# Mutating a minibinder against a bacterial protein-tyrosine-phosphatase

The target is a bacterial protein-tyrosine-phosphatase: MVGTPDSSNIYKVLFVCLGNICRSPAAEGAFVDLLEKKGFSSLFEVDSCGTSRYHIGELADPRTRQTARKKGIELTHKARQFKRSDFEYYDFILAMDRSNHKDLGALASNEEERKKIHLFRKFQKGQGKDSEVPDPYYGTLKDFEEVHQIVSEASEGFLDYVLSKNGVKNA

The starting binder: DENSPEYQRLARRFARDLVKYQGFESEEEYLELYDEYSMRSLLKYMYDIYQHLGLLSGVEEEIRRFFAQ

Predicted starting complex, target first:
């Protein structure tokens, strides 16, 4: 049984969208909540950021925060921009859509860095490798609820993926 | 500034438009949700939403005036 690795096996996960106020904070919150509920928090270090500087310093969108709060999740993250040192620090860099993925890929200087970038929604059960988390910014509260559902399900699939590769059984 | 009567009128107009066009249940829902956010952030949101809805021409000058402050 290998269910509690030492510090050398801590998985570092970064969620990335454009502005870091809607999708990536929602994904970060959903994944952290899942880790707490499943008892895997000590195995992961989690953050989120944006490809743009437009919202740096802002809390997540209030529609994102309201949607998370209805599920018992408090989002306190303040937006930051992706930085090149994130390629060195994080094991998984999870882009919300293909535009985010393209922007991150343009910043990568080698194939090792590019291999860390994944489209997050591909981990949602039933989704293909090119599936995206839609941008709810111009939508209604229903669109934010849909994003929360998507990132929750993708978080489950991503956790299963990480744990199965290391021989850890899910509950 | 965020306390000016001009800004407050614009913000209430936007809240009404969110109810009319964007599925908010009431003006108070918007005002309470966005209570903690800076005027600059809210002006960005107003601009983006009005542009998306094709309603920007009616309010663009007002919004830009507050950005210039």
């Amino acid at each position: 049984m290998v269910g509690t690795p030492d510090s050398s096996n801590i998985y570092k996960v970064l969620f990335v969208c454009l502005g870091n106020i809607c999708r990536s904070p929602a994904a970060e919150g959903a994944f952290v909540d899942l880790l707490e509920k499943k008892g895997f928090s000590s195995l992961f270090e989690v953050d989120s950021c944006g490809t743009s500087r437009y919202h740096i310093g802002e809390l997540a969108d209030p529609r994102t925060r309201q949607t998370a709060r209805k599920k018992g999740i408090e989002l306190t993250h303040k937006a930051r921009q992706f930085k090149r040192s994130d390629f060195e620090y994080y094991d998984f860099i999870l882009a919300m859509d293909r535009s985010n993925h393209k922007d991150l890929g343009a910043l990568a200087s080698n194939e090792e860095e590019r291999k860390k970038i994944h489209l997050f929604r591909k981990f949602q059960k039933g989704q293909g490798k090119d599936s995206e988390v839609p941008d709810p910014y111009y939508g209604t509260l229903k669109d934010f609820e849909e994003v929360h559902q998507i990132v929750s399900e993708a978080s489950e699939g991503f956790l299963d993926y990480v744990l199965s590769k290391n021989g850890v059984k899910n509950a | 500034d965020e306390n000016s009567p001009e800004y407050q009128r614009l913000a209430r107009r936007f809240a009404r438009d969110l109810v009319k066009y964007q599925g908010f249940e009431s003006e108070e829902e918007y005002l309470e949700l966005y209570d903690e956010y800076s005027m600059r952030s809210l002006l960005k949101y107003m601009y983006d939403i009005y542009q998306h809805l094709g309603l920007l021409s009616g309010v663009e000058e007002e919004i830009r005036r507050f950005f210039a402050q």

Every structure and outcome here comes from computational prediction, and no binding was measured.

## Isoleucine in place of Lys44

Lys44, in the binder's third helix, forms a salt bridge with the target's Glu58 and rests against Tyr54, hydrogen-bonding to its backbone. With isoleucine, the variant comes out behind the reference, meaning the best design so far, here the starting one. No reliable binding arrangement emerges. Isoleucine cannot make either polar contact, which may matter in this starting pose.

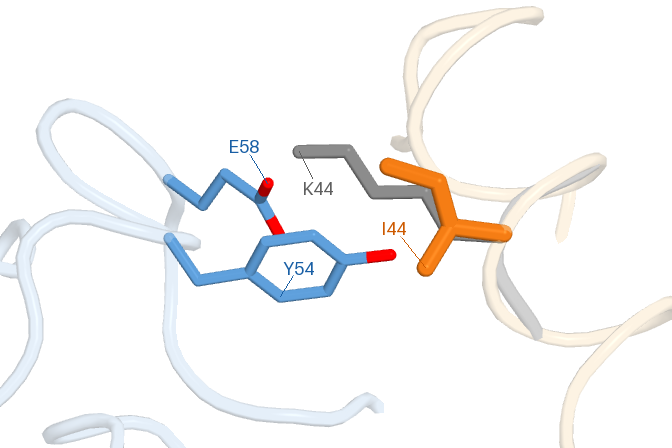
Isoleucine (orange) in place of binder Lys44 (gray), overlaid on the reference pose, with target Tyr54 and Glu58 (blue). In every panel, a dashed line is a polar contact in that particular model; the text follows the consensus of the predictions, so the two can differ.

## Methionine in place of Tyr30

The binder's Tyr30, in helix 2, has no consistent contact with the target. Methionine comes out ahead in the prediction, and this variant becomes the reference. Met30 lies against target Pro62 and Arg63, while binder Leu18, Gln22 and Phe24 gain contacts and Tyr37 and Tyr45 lose some. A flexible chain probably fits this surface more easily than a rigid ring.

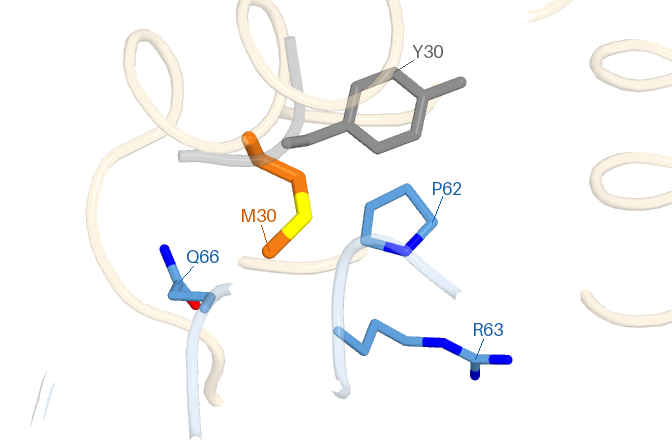
Methionine in place of binder Tyr30, in the new pose, with target Pro62, Arg63 and Gln66.

## Arginine in place of Glu25

The binder's loop residue Glu25 pairs with target Lys70, and its backbone hydrogen-bonds to Gln66. Arginine leaves the prediction about level and is not kept. It reaches target Leu141 and forms a salt bridge with Glu145, but brings positive charge near Lys70. The gains and costs may cancel.

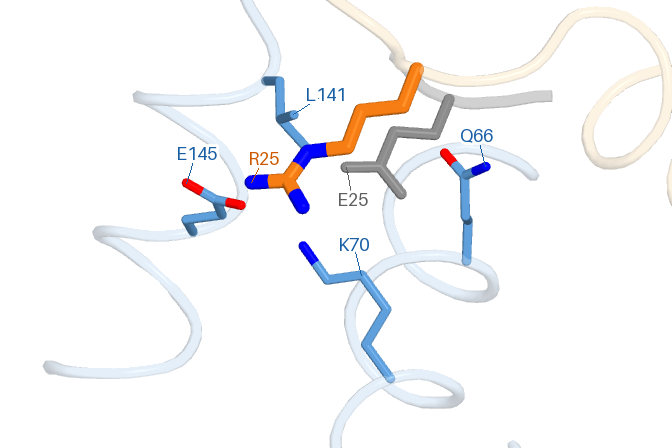
Arginine in place of binder Glu25, with target Gln66, Lys70, Leu141 and Glu145.

## Histidine in place of Leu33

Leu33, in binder helix 2, nestles against target Pro62, Arg65 and Gln66, with its backbone hydrogen-bonded to Arg65. Histidine puts the variant far behind, and the binder can no longer be placed with confidence. A polar ring may be a poor match for the carbon surfaces that leucine covers.

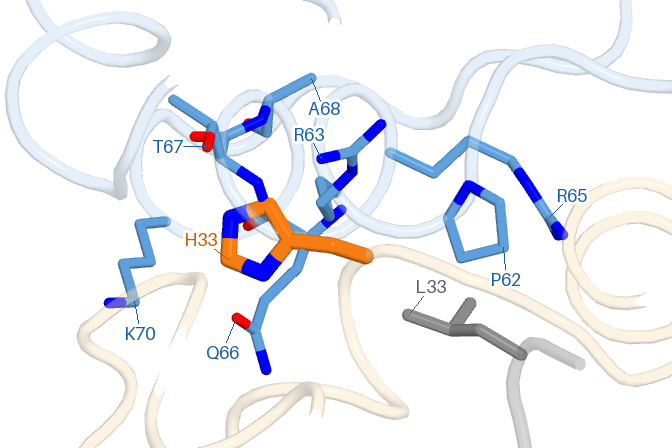
Histidine in place of binder Leu33, overlaid on the reference pose near target Pro62, Arg65 and Gln66.

## Phenylalanine in place of Lys44

In the current reference, binder Lys44 only grazes target Tyr54 and His55. Phenylalanine comes out roughly even, so lysine stays. The new ring leans on His55. With lysine already loosely engaged, there may be little to lose. Because isoleucine was tried on a different reference, the two mutations are not directly comparable.

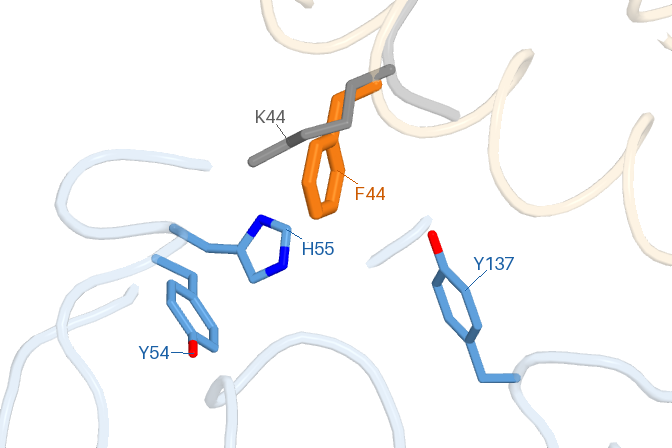
Phenylalanine in place of binder Lys44, with target Tyr54, His55 and Tyr137.

## Tryptophan in place of Leu33

Tryptophan replaces the binder leucine that touches target Pro62, Arg65 and Gln66. This variant falls behind in the prediction. Trp33 rests on target Arg69 instead, the pose shifts, and binder Leu18 and Phe24 lose contacts. The double ring seems not to fit leucine's space.

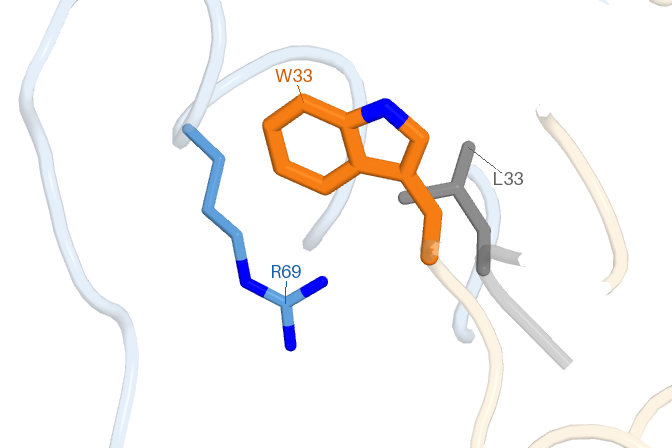
Tryptophan in place of binder Leu33, in the new pose, with target Arg69.

## Arginine in place of Leu18

From helix 1, the binder's Leu18 presses against target Arg63. The arginine variant comes out far behind, with no dependable model of the complex. Swapping a nonpolar contact for a positive charge beside another arginine plausibly causes repulsion.

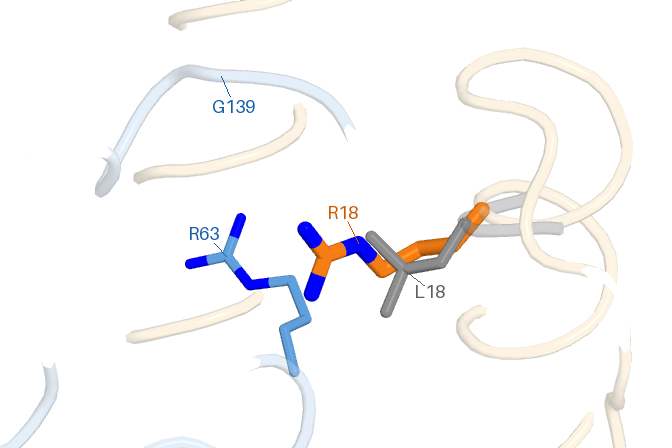
Arginine in place of binder Leu18, overlaid on the reference pose, with target Arg63 and Gly139.

## Phenylalanine in place of Leu33

Binder Leu33, still seated on target Pro62, Arg65 and Gln66, becomes phenylalanine. The prediction places this variant far behind the reference. Phe33 retains Pro62 and Gln66 but lets go of Arg65, and binder Leu18 loses target Arg63. Both side chains are nonpolar, so shape is the likelier problem.

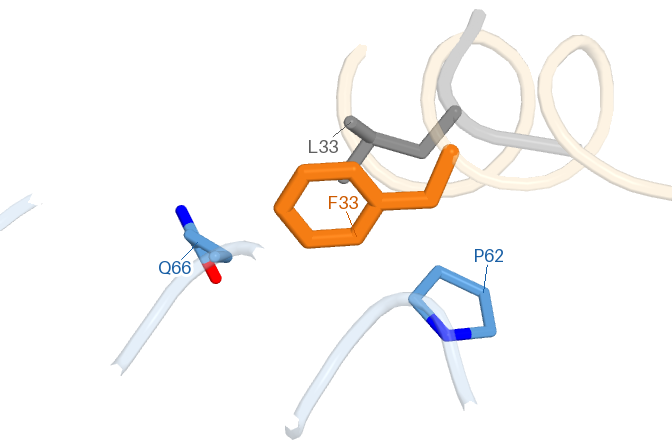
Phenylalanine in place of binder Leu33, in the new pose, with target Pro62 and Gln66.

## Phenylalanine in place of Tyr45

Tyr45, in binder helix 3, touches target Ile21, His55 and Tyr137, and the mutation removes only its hydroxyl. The variant comes out ahead, so Phe45 joins Met30 in the reference. The ring now contacts target Ile21, His55, Asp61 and Pro62, and binder Tyr37 regains its hold on target Leu59 and Arg65. Burying a hydroxyl without a hydrogen-bond partner is costly, which may explain the preference.

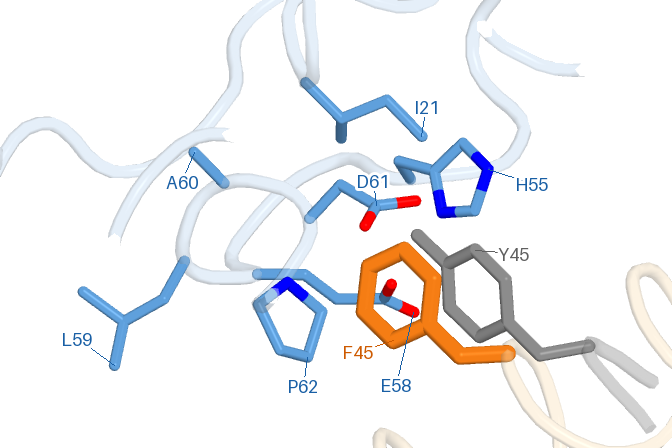
Phenylalanine in place of binder Tyr45, with target residues including Ile21, His55, Asp61 and Pro62.

## Isoleucine in place of Leu33

Binder Leu33 now lies along target Arg65, Gln66 and Arg69. Its isomer isoleucine comes out behind. Ile33 meets target Pro62, Arg63 and Gln66, and binder Tyr37 loses its hydrogen bond to Arg65. Isoleucine branches closer to the backbone, so this result, like those with rings, suggests that leucine's particular shape matters.

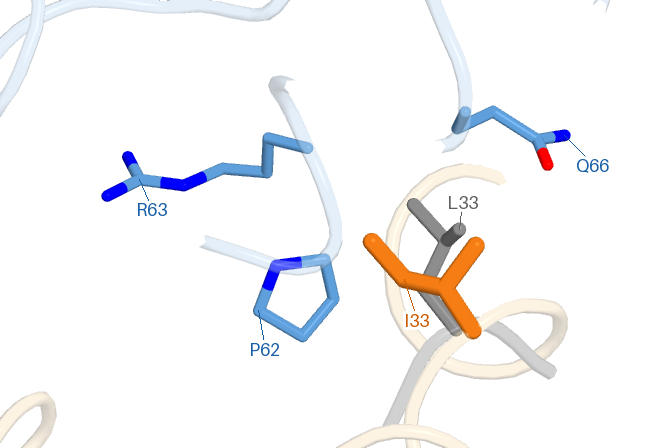
Isoleucine in place of binder Leu33, in the new pose, with target Pro62, Arg63 and Gln66.

## Glycine in place of Ser26

Ser26, in a binder loop, just brushes target Gln66. With glycine, the design drops behind. The local contact stays marginal, but among other shifts, binder Gln22 and Tyr37 lose hydrogen bonds to target Arg63 and Arg65, respectively. Glycine's extra backbone freedom may loosen the loop.

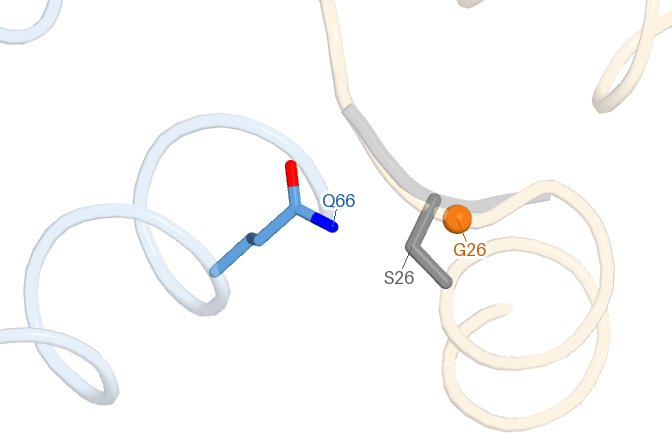
Glycine in place of binder Ser26, with target Gln66.

## Threonine in place of Gln22

Gln22, in binder helix 1, hydrogen-bonds to target Arg63 and the Gly139 backbone, touches Thr140, and makes a backbone-to-backbone hydrogen bond with Leu141. Threonine comes out behind in the prediction. It only skims Thr140, the pose shifts, and binder Phe24 loses target Thr140 and Phe144. Threonine is probably too short to anchor this target loop.

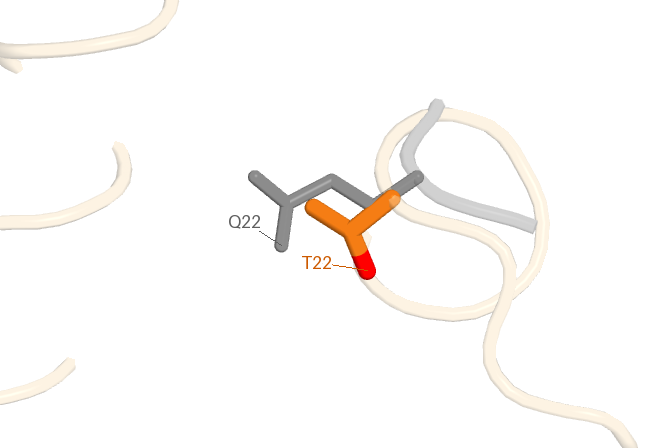
Threonine in place of binder Gln22, with the old binder overlaid on the new pose.

## Leucine in place of Tyr37

The binder's loop residue Tyr37 covers target Leu59 and Pro62 and hydrogen-bonds to Arg65 and the Ala60 backbone. Changing it to leucine leaves the variant behind. Of those contacts, only Pro62 survives. The site appears to use both tyrosine's broad ring and its hydroxyl.

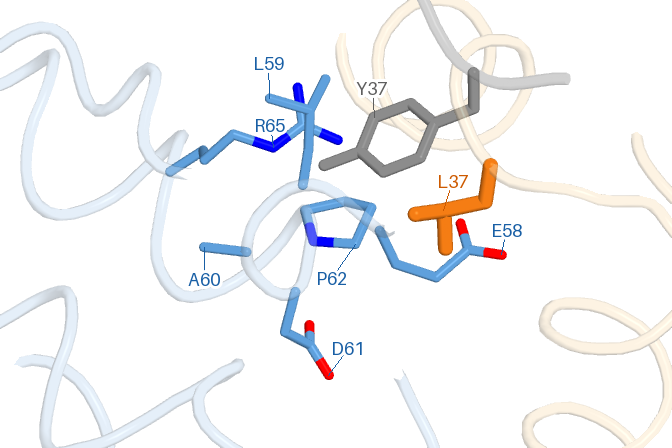
Leucine in place of binder Tyr37, with target residues including Leu59, Ala60, Pro62 and Arg65.

## Serine in place of Asp48

Asp48, in binder helix 3, touches and hydrogen-bonds to target Tyr137. The prediction is essentially unchanged with serine, and the reference keeps aspartate. Ser48 makes the same contacts, suggesting that a hydrogen-bonding group suffices without the charge.

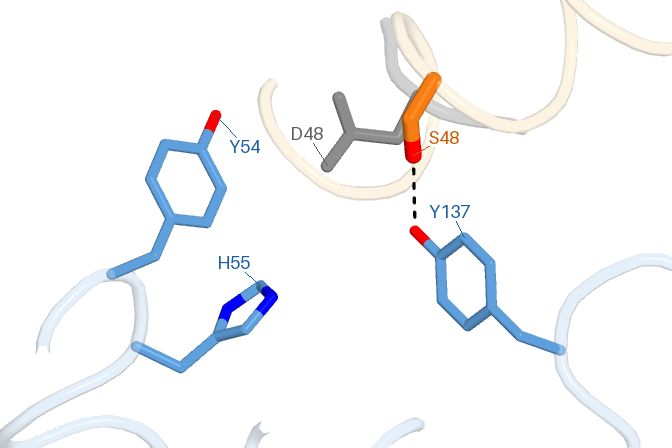
Serine in place of binder Asp48, with target Tyr54, His55 and Tyr137.

## Methionine in place of Asp35

Asp35, in binder helix 2, has no lasting partner on the target. Methionine comes out ahead and is carried forward. Met35 has no partner either, so direct contacts do not explain the gain. Elsewhere some contacts fade and others form, including a salt bridge from binder Glu29 to target Arg69. Methionine generally suits helices better than aspartate and might steady this one.

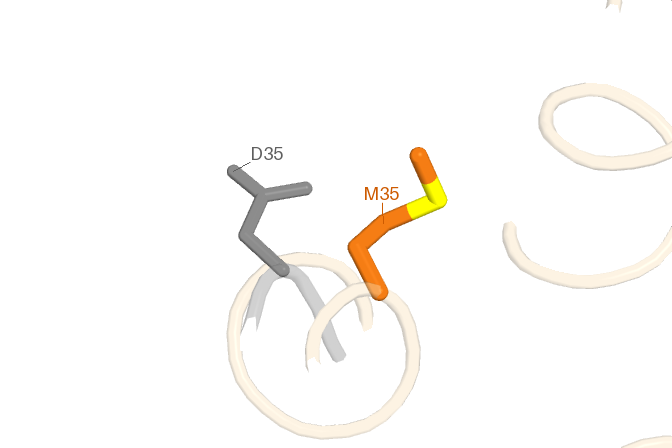
Methionine in place of binder Asp35, with no target residue near enough to draw.

## Valine in place of Ile49

The binder's Ile49, in helix 3, sits against target Tyr138. Valine, one carbon smaller, comes out far behind. It makes no consistent target contact, so isoleucine's extra reach toward the aromatic ring seems important.

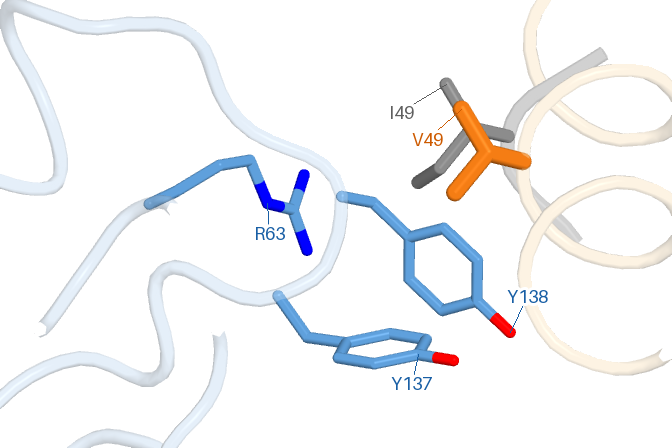
Valine in place of binder Ile49, with target Arg63, Tyr137 and Tyr138.

## Asparagine in place of Tyr21

Tyr21, in binder helix 1, does not steadily engage the target. Asparagine comes out about level and is not adopted. It finds no partner either, which may explain the tolerance, although binder Lys44 no longer rests against target Tyr54.

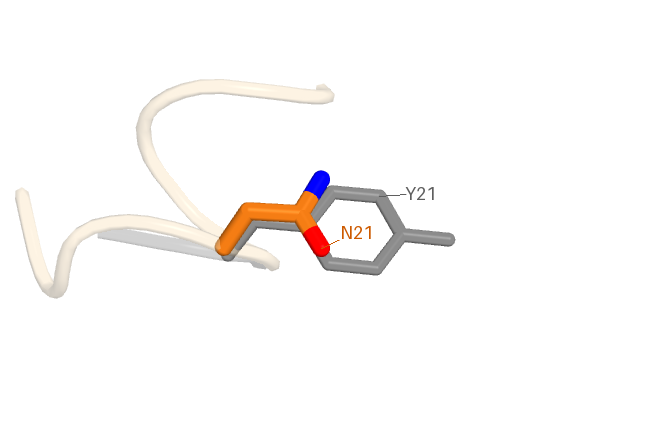
Asparagine in place of binder Tyr21, with no target residue near enough to draw.

## Methionine in place of Phe24

From a binder loop, Phe24 contacts target Arg63, Thr140, Leu141 and Phe144. The methionine variant roughly ties with the reference, which stays as it is. Met24 keeps Arg63 and Leu141, and binder Gln22 regains its hydrogen bond to Arg63. A flexible nonpolar chain apparently covers enough of this patch.

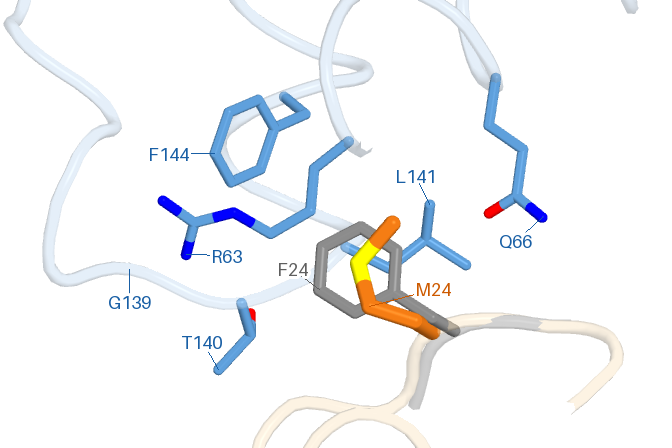
Methionine in place of binder Phe24, with target residues including Arg63, Thr140, Leu141 and Phe144.

## What the target wants from a binder

The best design carries Met30, Met35 and Phe45. It comes out far ahead of the start in the prediction, with a confidently modelled interface.

Its sequence: DENSPEYQRLARRFARDLVKYQGFESEEEMLELYMEYSMRSLLKFMYDIYQHLGLLSGVEEEIRRFFAQ

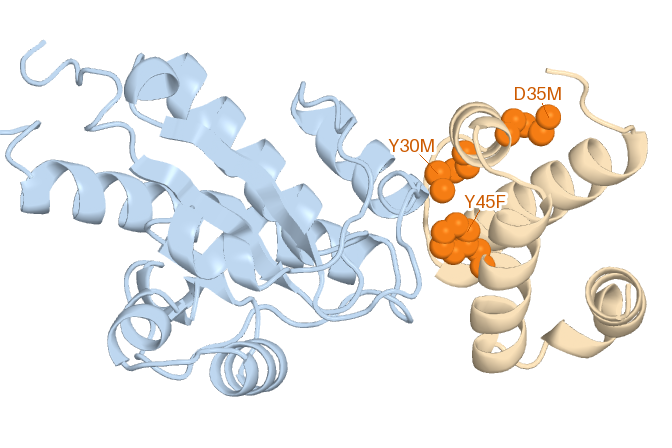
The final complex, with the target pale blue, the binder pale orange and the mutated side chains as orange spheres.

The predictions favor well-fitted nonpolar side chains around the target's Pro62, Arg63 and Gln66, supplied by binder Leu18, Met30 and Leu33. They also favor binder Phe45 against target Ile21, Pro62 and Tyr137, and binder Ile49 reaching target Tyr138. Binder position 24 accepts phenylalanine or methionine beside target Leu141.

The preferred polar anchors are binder Gln22, along target Gly139 to Leu141, and binder Tyr37, bonded to target Ala60 and Arg65. Either aspartate or serine serves at binder position 48. Binder Glu25, Glu29 and Glu36 pair with target Lys70, Arg69 and Arg65, respectively, though Glu25 is replaceable by arginine and the other two are untested. Methionine is favored at binder position 35, probably indirectly.

In the binder, the predictions argue against arginine at 18, rings or isoleucine at 33, shorter side chains at 22, 37 and 49, glycine at 26 and, at least in the starting design, isoleucine at 44.